Substitutions in a minibinder against a chemoreceptor zinc-binding domain-containing protein

The target is a chemoreceptor zinc-binding domain-containing protein from Rhodovulum sp. P5.

Target sequence: MIELIDVAVAGHMERHLLLQKAIERGRRGPEPENVADPKICRLGKWLYGSEIDEATRRSEAFTVVNRLHNNFHDCAGRIMDLARDFKPEQATALLHGEYKTHSDKLVRALLLWKQELLMAERKKRVA

Starting binder sequence: MSRRERRRRFEREVDAIRDLTVDVYYALAERTADESPRLRRRLIRAANSLGDALYEFVVERRRR

Here is the predicted structure of the unmutated complex.
Amino acid sequence: MIELIDVAVAGHMERHLLLQKAIERGRRGPEPENVADPKICRLGKWLYGSEIDEATRRSEAFTVVNRLHNNFHDCAGRIMDLARDFKPEQATALLHGEYKTHSDKLVRALLLWKQELLMAERKKRVA
Amino acid sequence: MSRRERRRRFEREVDAIRDLTVDVYYALAERTADESPRLRRRLIRAANSLGDALYEFVVERRRR
Repeated sequence: MIELIDVAVAGHMERHLLLQKAIERGRRGPEPENVADPKICRLGKWLYGSEIDEATRRSEAFTVVNRLHNNFHDCAGRIMDLARDFKPEQATALLHGEYKTHSDKLVRALLLWKQELLMAERKKRVA
Repeated sequence: MSRRERRRRFEREVDAIRDLTVDVYYALAERTADESPRLRRRLIRAANSLGDALYEFVVERRRR
């Protein structure tokens, strides 16, 4: 689970670069639904998959991360829609505004969750 | 120092580590924009390892 969090952080940080390029190219970016769908990426497949136990699924960390992840992908999809509609100024404003806010919150929530898991692992090893 | 003061300092240090790690992630994403994805992933993993080590240091220092 900790390794998945690290991979998720890296992948979502790289998304910023992909969106910037899509704004510059206008009409040749990925499909908005694919970018907007939170279930396709590796973190999304895990969040919506069956590998998560009940305690984790009910946790506040899971609930917060799942919601922020959905908001992140929804905002990315809206940026792609604007870029494809030849509205690069609106897309750029969204990238630097609302998208950046969702990205920061998601990354911080993932790091907080990782720290909780690291602490839990230490307690099991000592116990 | 009181127990409450030590708890607040611990929380501030953990928060500072998270802020630093996020800043490093954004700097790496920007500075590696034209590099291979393999190099970028390696650098991000190194940043993760540093953040983890700093967190463990703060935790170990505060366990007593």

Every structure and every effect on binding described here comes from computation, and none has been measured in an experiment.

1. Q: What happens when the starting binder receives both Y26W, in helix 1, and Y55F, in helix 2? A: Predicted affinity rises sharply. Binder Y26 lies against target M13, K100 and D104 and hydrogen-bonds to S103 and D104. The larger tryptophan keeps these neighbours and the bond to D104, gives up the bond to S103, and reaches H16. At position 55, phenylalanine loses the tyrosine's hydrogen bond to the backbone of target Q115, but stays against Q115 and L118 and adds M119. Broader nonpolar contact may outweigh the lost bonds, although this mutant cannot apportion the gain between its substitutions. It becomes the parent, the design on which later mutants are built and against which they are compared.

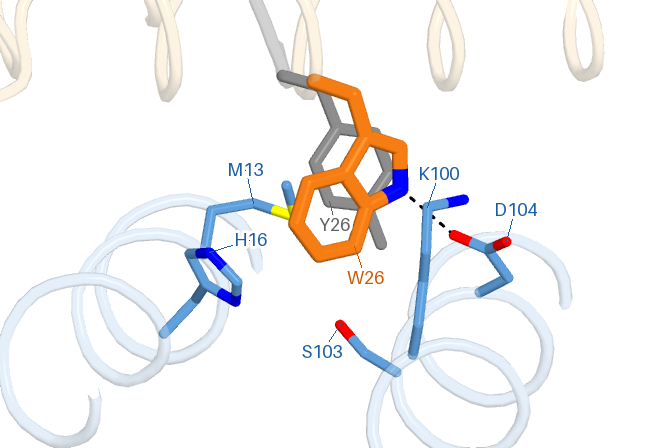
Y26W beside target M13, H16, K100, S103 and D104, with the old side chain in gray, the new one in orange and the target's residues in blue. Each close-up shows one of several predicted models, with close polar atoms joined by dashes; some don't hold up in repeat predictions, and the text doesn't count them.

2. Q: How does V59E, in binder helix 2, affect the complex? A: It is predicted to destabilize the complex. The valine rests against target M119 and R122. Glutamate still touches M119 and forms a salt bridge with R122, which looks attractive on paper. However, an exposed salt bridge competes with water, and it may not repay the cost of placing a charge beside a methionine. The parent keeps V59.

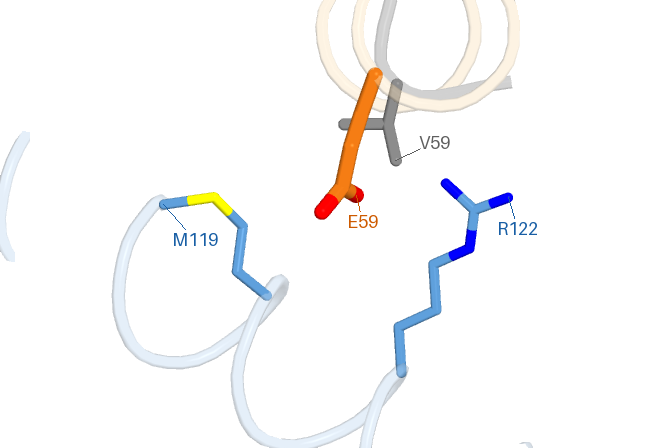
V59E with target M119 and R122.

3. Q: What is the effect of D15Y in binder helix 1? A: Predicted affinity falls steeply. In this parent, D15 has no lasting contact with the target, yet with tyrosine there the binder can no longer be placed reliably. The contacts do not explain this result. Added bulk or the loss of a negative charge near target R108 could contribute, but both are guesses. D15 stays.

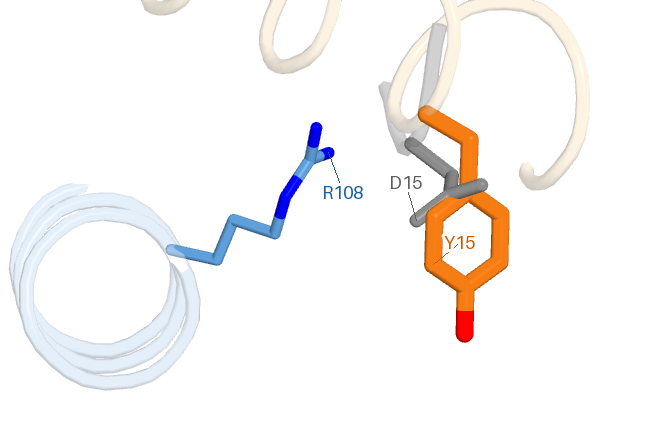
D15Y with target R108.

4. Q: How does the binder fare with V14S, also in helix 1? A: This substitution is predicted to improve binding greatly. V14 only grazes target Q115, whereas in the mutant the backbone of S14 hydrogen-bonds to it. Because the bond comes from the main chain, the serine hydroxyl is not its direct source. Removing the branched valine may instead let the helix settle more favorably against Q115. The mutant becomes the parent, now carrying S14, W26 and F55.

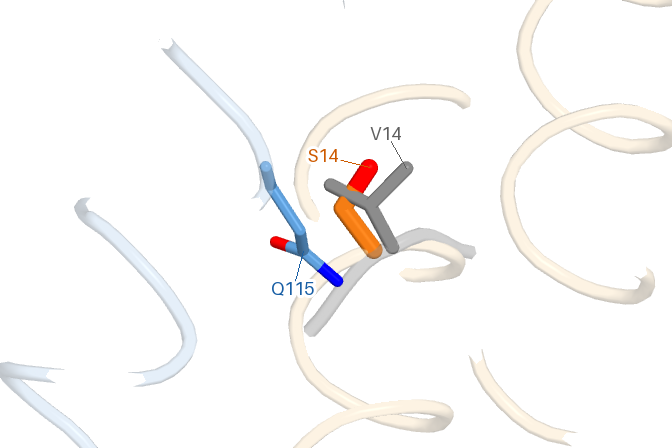
V14S with target Q115.

5. Q: What does D15E do in this parent? A: Predicted affinity is essentially unchanged. With S14 in place, binder D15 forms a salt bridge with target R108. The longer glutamate keeps the charge but makes no persistent contact, while binder V22 comes to rest against R108. That particular salt bridge therefore seems dispensable, at least when the position remains acidic. The substitution is not carried forward.

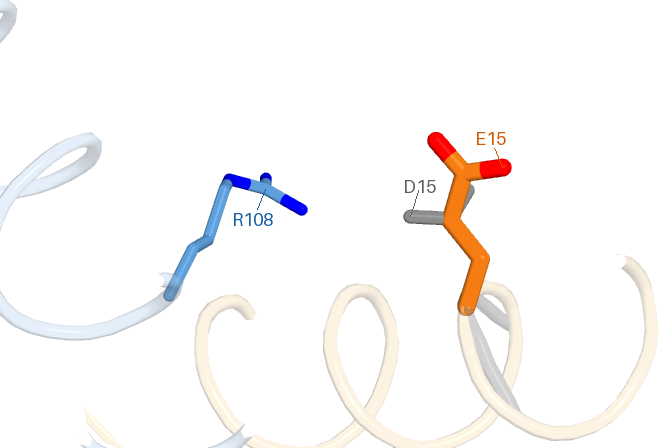
D15E with target R108.

6. Q: What follows from W26Y, which returns this helix 1 position to its starting residue? A: Predicted affinity decreases. W26 covers target M13, H16 and K100 and hydrogen-bonds to D104. Tyrosine sits against K100 and D104 and bonds to both S103 and D104, but it leaves M13 and H16. Elsewhere, binder E56 gains a salt bridge with target R125. The added polar contacts apparently do not make up for the broad indole ring. This mutant isolates a benefit of W26, though it says nothing about the separate value of Y55F. The parent retains tryptophan.

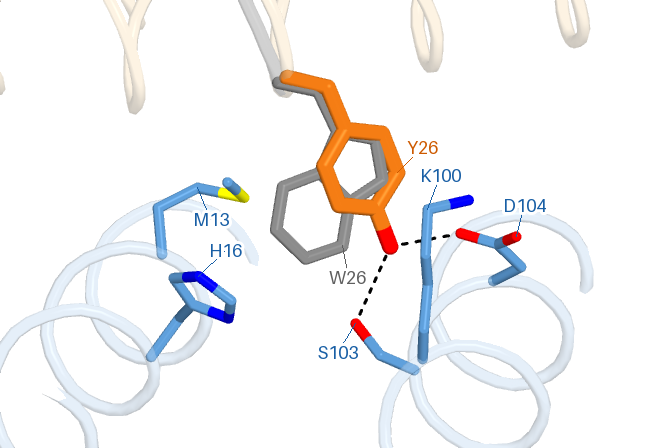
W26Y with target M13, H16, K100, S103 and D104.

7. Q: What comes of combining D15A and R18L in binder helix 1? A: The pair is predicted to impair binding severely. Alanine loses the salt bridge from D15 to target R108. Binder R18 lies along target L111, L112 and Q115 and hydrogen-bonds to Q115, although it also sits near the like charge of R108. Leucine removes that repulsion and still contacts L111, L112 and Q115, but its side chain cannot form the hydrogen bond. The lost polar interactions are a plausible cause, though neither substitution can be blamed alone. Both are discarded.

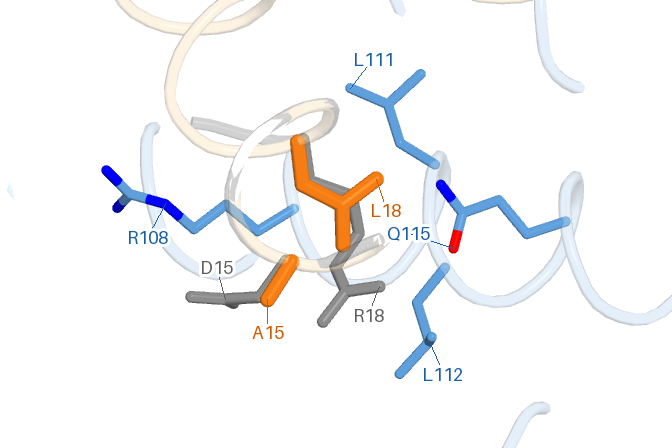
R18L and D15A with target R108, L111, L112 and Q115.

8. Q: How does R40S, in binder helix 2, change the prediction? A: Predicted affinity drops a long way. R40 forms a salt bridge with target E14 and leans on L17, and the short serine holds on to neither. The binder also moves on the target, losing the backbone bond from S14 to target Q115 and the contact between V59 and target R122. These distant losses suggest that R40 helps hold the whole binder in register. The parent keeps it.

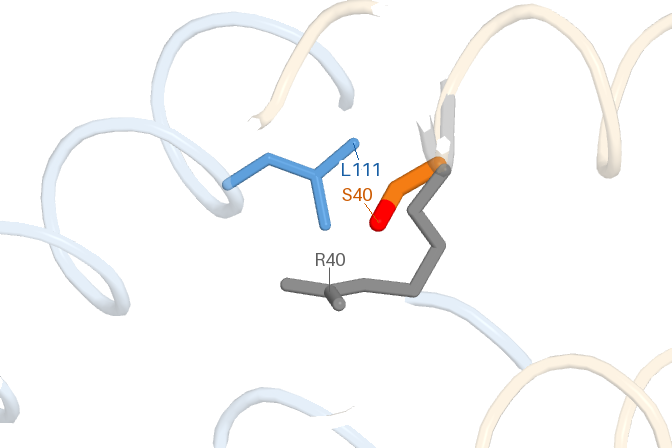
R40S, with the old binder laid onto the new pose and target L111 drawn.

9. Q: What is the result of F55L in binder helix 2? A: It is predicted to destabilize the complex strongly. The phenylalanine ring lies across target Q115, L118 and M119, whereas leucine merely brushes Q115. Binder S14 also loses its backbone bond to Q115, and R18 no longer lies snugly against that residue. Hydrophobicity alone does not seem sufficient here. The size and flat shape of the ring probably fill the patch and support the neighbouring contacts. F55 remains.

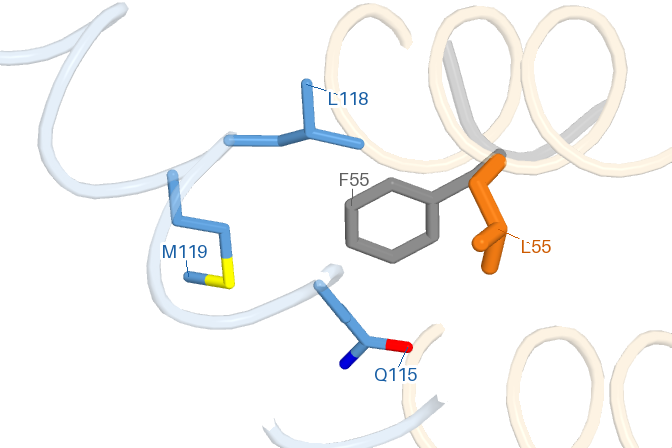
F55L with target Q115, L118 and M119.

10. Q: What happens with I17Y in binder helix 1? A: There is a large decrease in predicted affinity. I17 has only a glancing contact with target Q115, and tyrosine presses against it more fully. Binder R41 also gains a contact with target E14, and E56 a salt bridge with target R125, but the backbone bond from S14 to Q115 disappears. The ring may crowd Q115 out of its preferred arrangement, so added contacts need not mean a better fit. The parent keeps isoleucine.

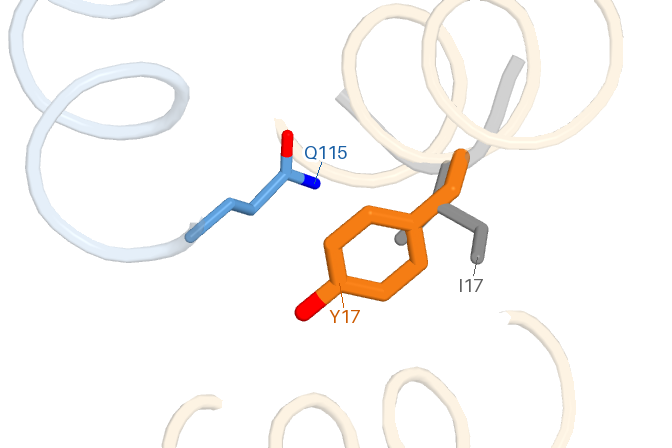
I17Y with target Q115.

11. Q: How does the complex respond to R40E in binder helix 2? A: The charge reversal is predicted to impair binding heavily. The parent's arginine pairs with target E14 and touches L17, while the mutant has no dependable modelled position on the target. A glutamate here would face the negative charge of E14. Since neutral serine also fares poorly, repulsion is unlikely to be the whole story, and the long, positive side chain probably contributes in its own right. R40 is retained.

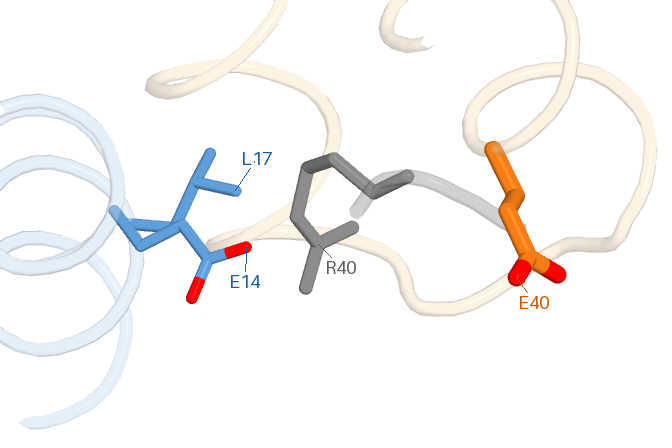
R40E, with the mutant laid onto the parent's pose and target E14 and L17 drawn.

12. Q: What does R18Q do in binder helix 1? A: Predicted affinity falls markedly. Like arginine, glutamine hydrogen-bonds to target Q115, and it removes the positive charge near R108. However, it gives up the close fit along L111, L112 and Q115. The backbone bond from binder S14 to Q115 is also lost, while R41 gains a contact with target E14. A hydrogen bond from position 18 appears insufficient without the long arginine stem covering the leucines. The substitution is set aside.

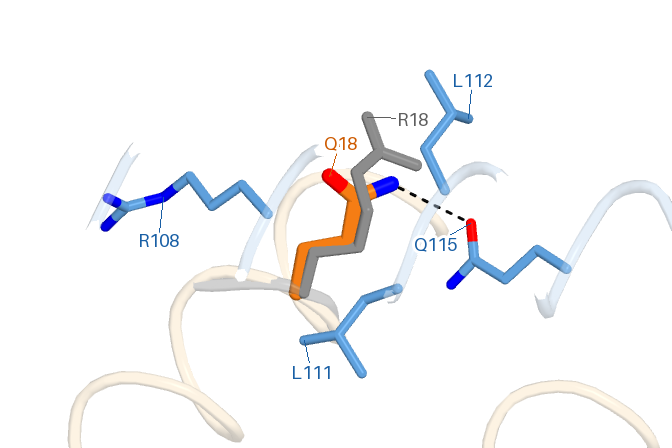
R18Q with target R108, L111, L112 and Q115.

13. Q: And what about R18S at the same position? A: Serine is predicted to destabilize the complex substantially. It only skims target R108, L111, L112 and Q115, losing both the close fit of arginine and its hydrogen bond to Q115. The backbone bond from binder S14 goes too. Together with the glutamine mutant, this suggests that the reach of R18 is worth more than relief from the nearby charge of R108. Arginine stays in the parent.

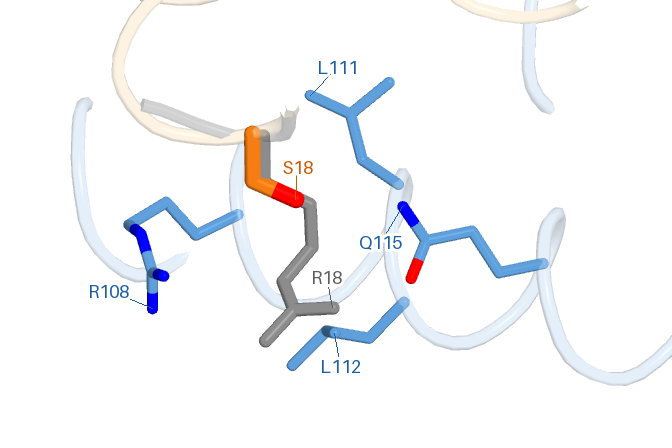
R18S with target R108, L111, L112 and Q115.

14. Q: What is the effect of A29L in binder helix 1? A: Predicted affinity increases. The small alanine scarcely reaches target L17, whereas leucine nestles against both M13 and L17. It probably fills spare room and extends the nonpolar contact that binder Y25 and W26 already make with M13. This mutant becomes the parent, adding L29 to S14, W26 and F55.

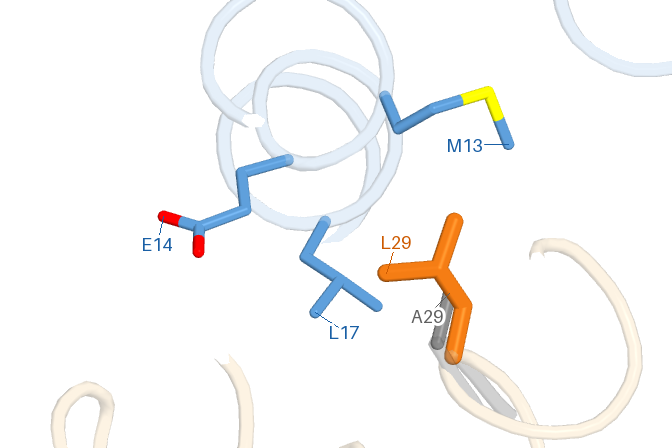
A29L with target M13, E14 and L17.

15. Q: How does R62K, near the end of binder helix 2, fare? A: It leaves predicted affinity about where it was. R62 makes only marginal contact with target M119, and lysine has no regular partner on the target. The positive charge is preserved and little contact is at stake, which may explain the indifference. The parent keeps R62.

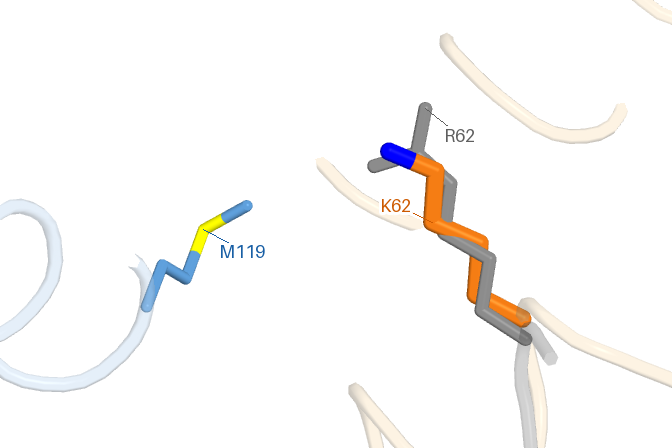
R62K with target M119.

16. Q: What happens with R63Q at the neighbouring binder position? A: No appreciable change in binding is predicted. R63 sits near the like charge of target R122, and glutamine replaces that encounter with a hydrogen bond to R122. The chemistry looks more suitable, but at the exposed end of a helix, water and flexibility may blunt both the repulsion and the new bond. The substitution is not adopted.

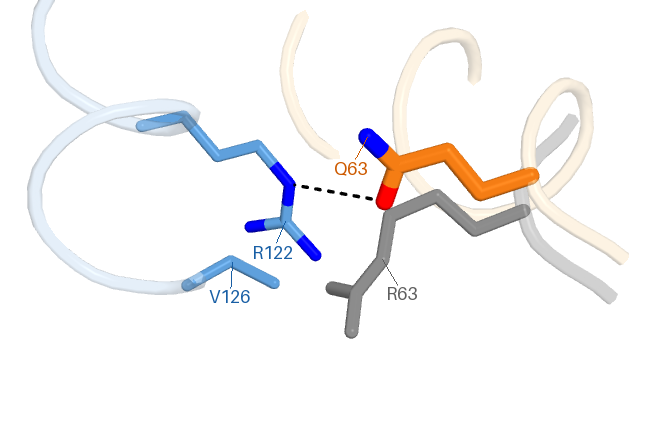
R63Q with target R122 and V126.

17. Q: What do R18Y and T21L do together in binder helix 1? A: Predicted affinity decreases drastically. In the parent, R18 runs along target L111, L112 and Q115 and hydrogen-bonds to Q115, while T21 also rests on L111. The mutant cannot be positioned with confidence, so its contacts are unknown. A rigid ring and a larger neighbour might overcrowd L111. Harm from replacing R18 would fit the earlier mutants, but the effect of T21L cannot be separated from it. Neither substitution is kept.

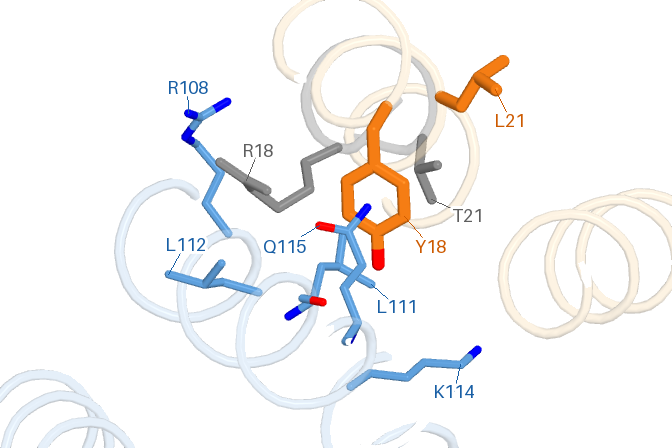
R18Y and T21L, with the mutant laid onto the parent's pose and target R108, L111, L112, K114 and Q115 drawn.

The best design overall is mutant 14, which carries V14S, Y26W, A29L and Y55F. Its interface is modelled with confidence, and its predicted affinity is far higher than that of the starting binder.

Final binder sequence: MSRRERRRRFERESDAIRDLTVDVYWALLERTADESPRLRRRLIRAANSLGDALFEFVVERRRR

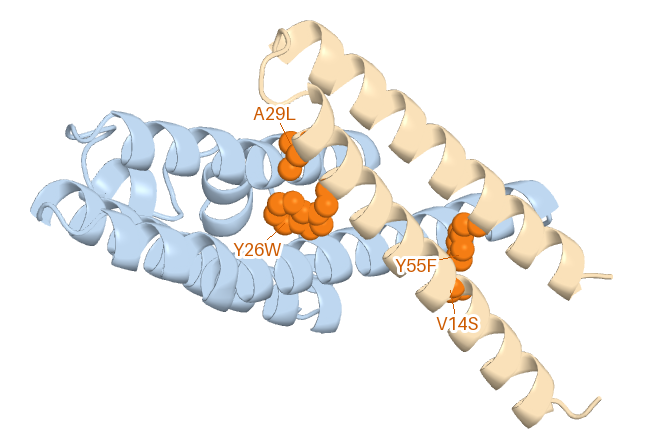
The whole final complex, with the target in pale blue, the binder in pale orange and the side chains that differ from the start as orange spheres.

What does this target want from a binder? Around target M13, H16 and L17, the predictions favor generous nonpolar coverage, with tryptophan at binder position 26 and leucine at 29, next to Y25. Beside that patch they favor a long, positive side chain at 40, where arginine pairs with target E14 and lies against L17.

Around target L111, L112 and Q115, the predictions favor arginine at binder position 18, which offers both a long stem and a hydrogen-bonding tip. They also favor the small serine at 14, whose backbone bond to Q115 is missing from several mutants with much lower predicted affinity. Further along, an aromatic ring at 55 suits target Q115, L118 and M119, and valine at 59 suits M119 and R122. The final model also has salt bridges from binder D19 to target R108, R41 to E14, D52 to K114, and E56 and E60 to R122, though no mutant tests those binder positions.

The predictions argue against shortening R18 or R40, reversing the charge at 40, putting tyrosine at 15 or 17, replacing the ring at 55 with leucine, and trading the nonpolar contact at 59 for a salt bridge. Position 15 accepts either acidic residue, and the substitutions tried at 62 and 63 make little predicted difference.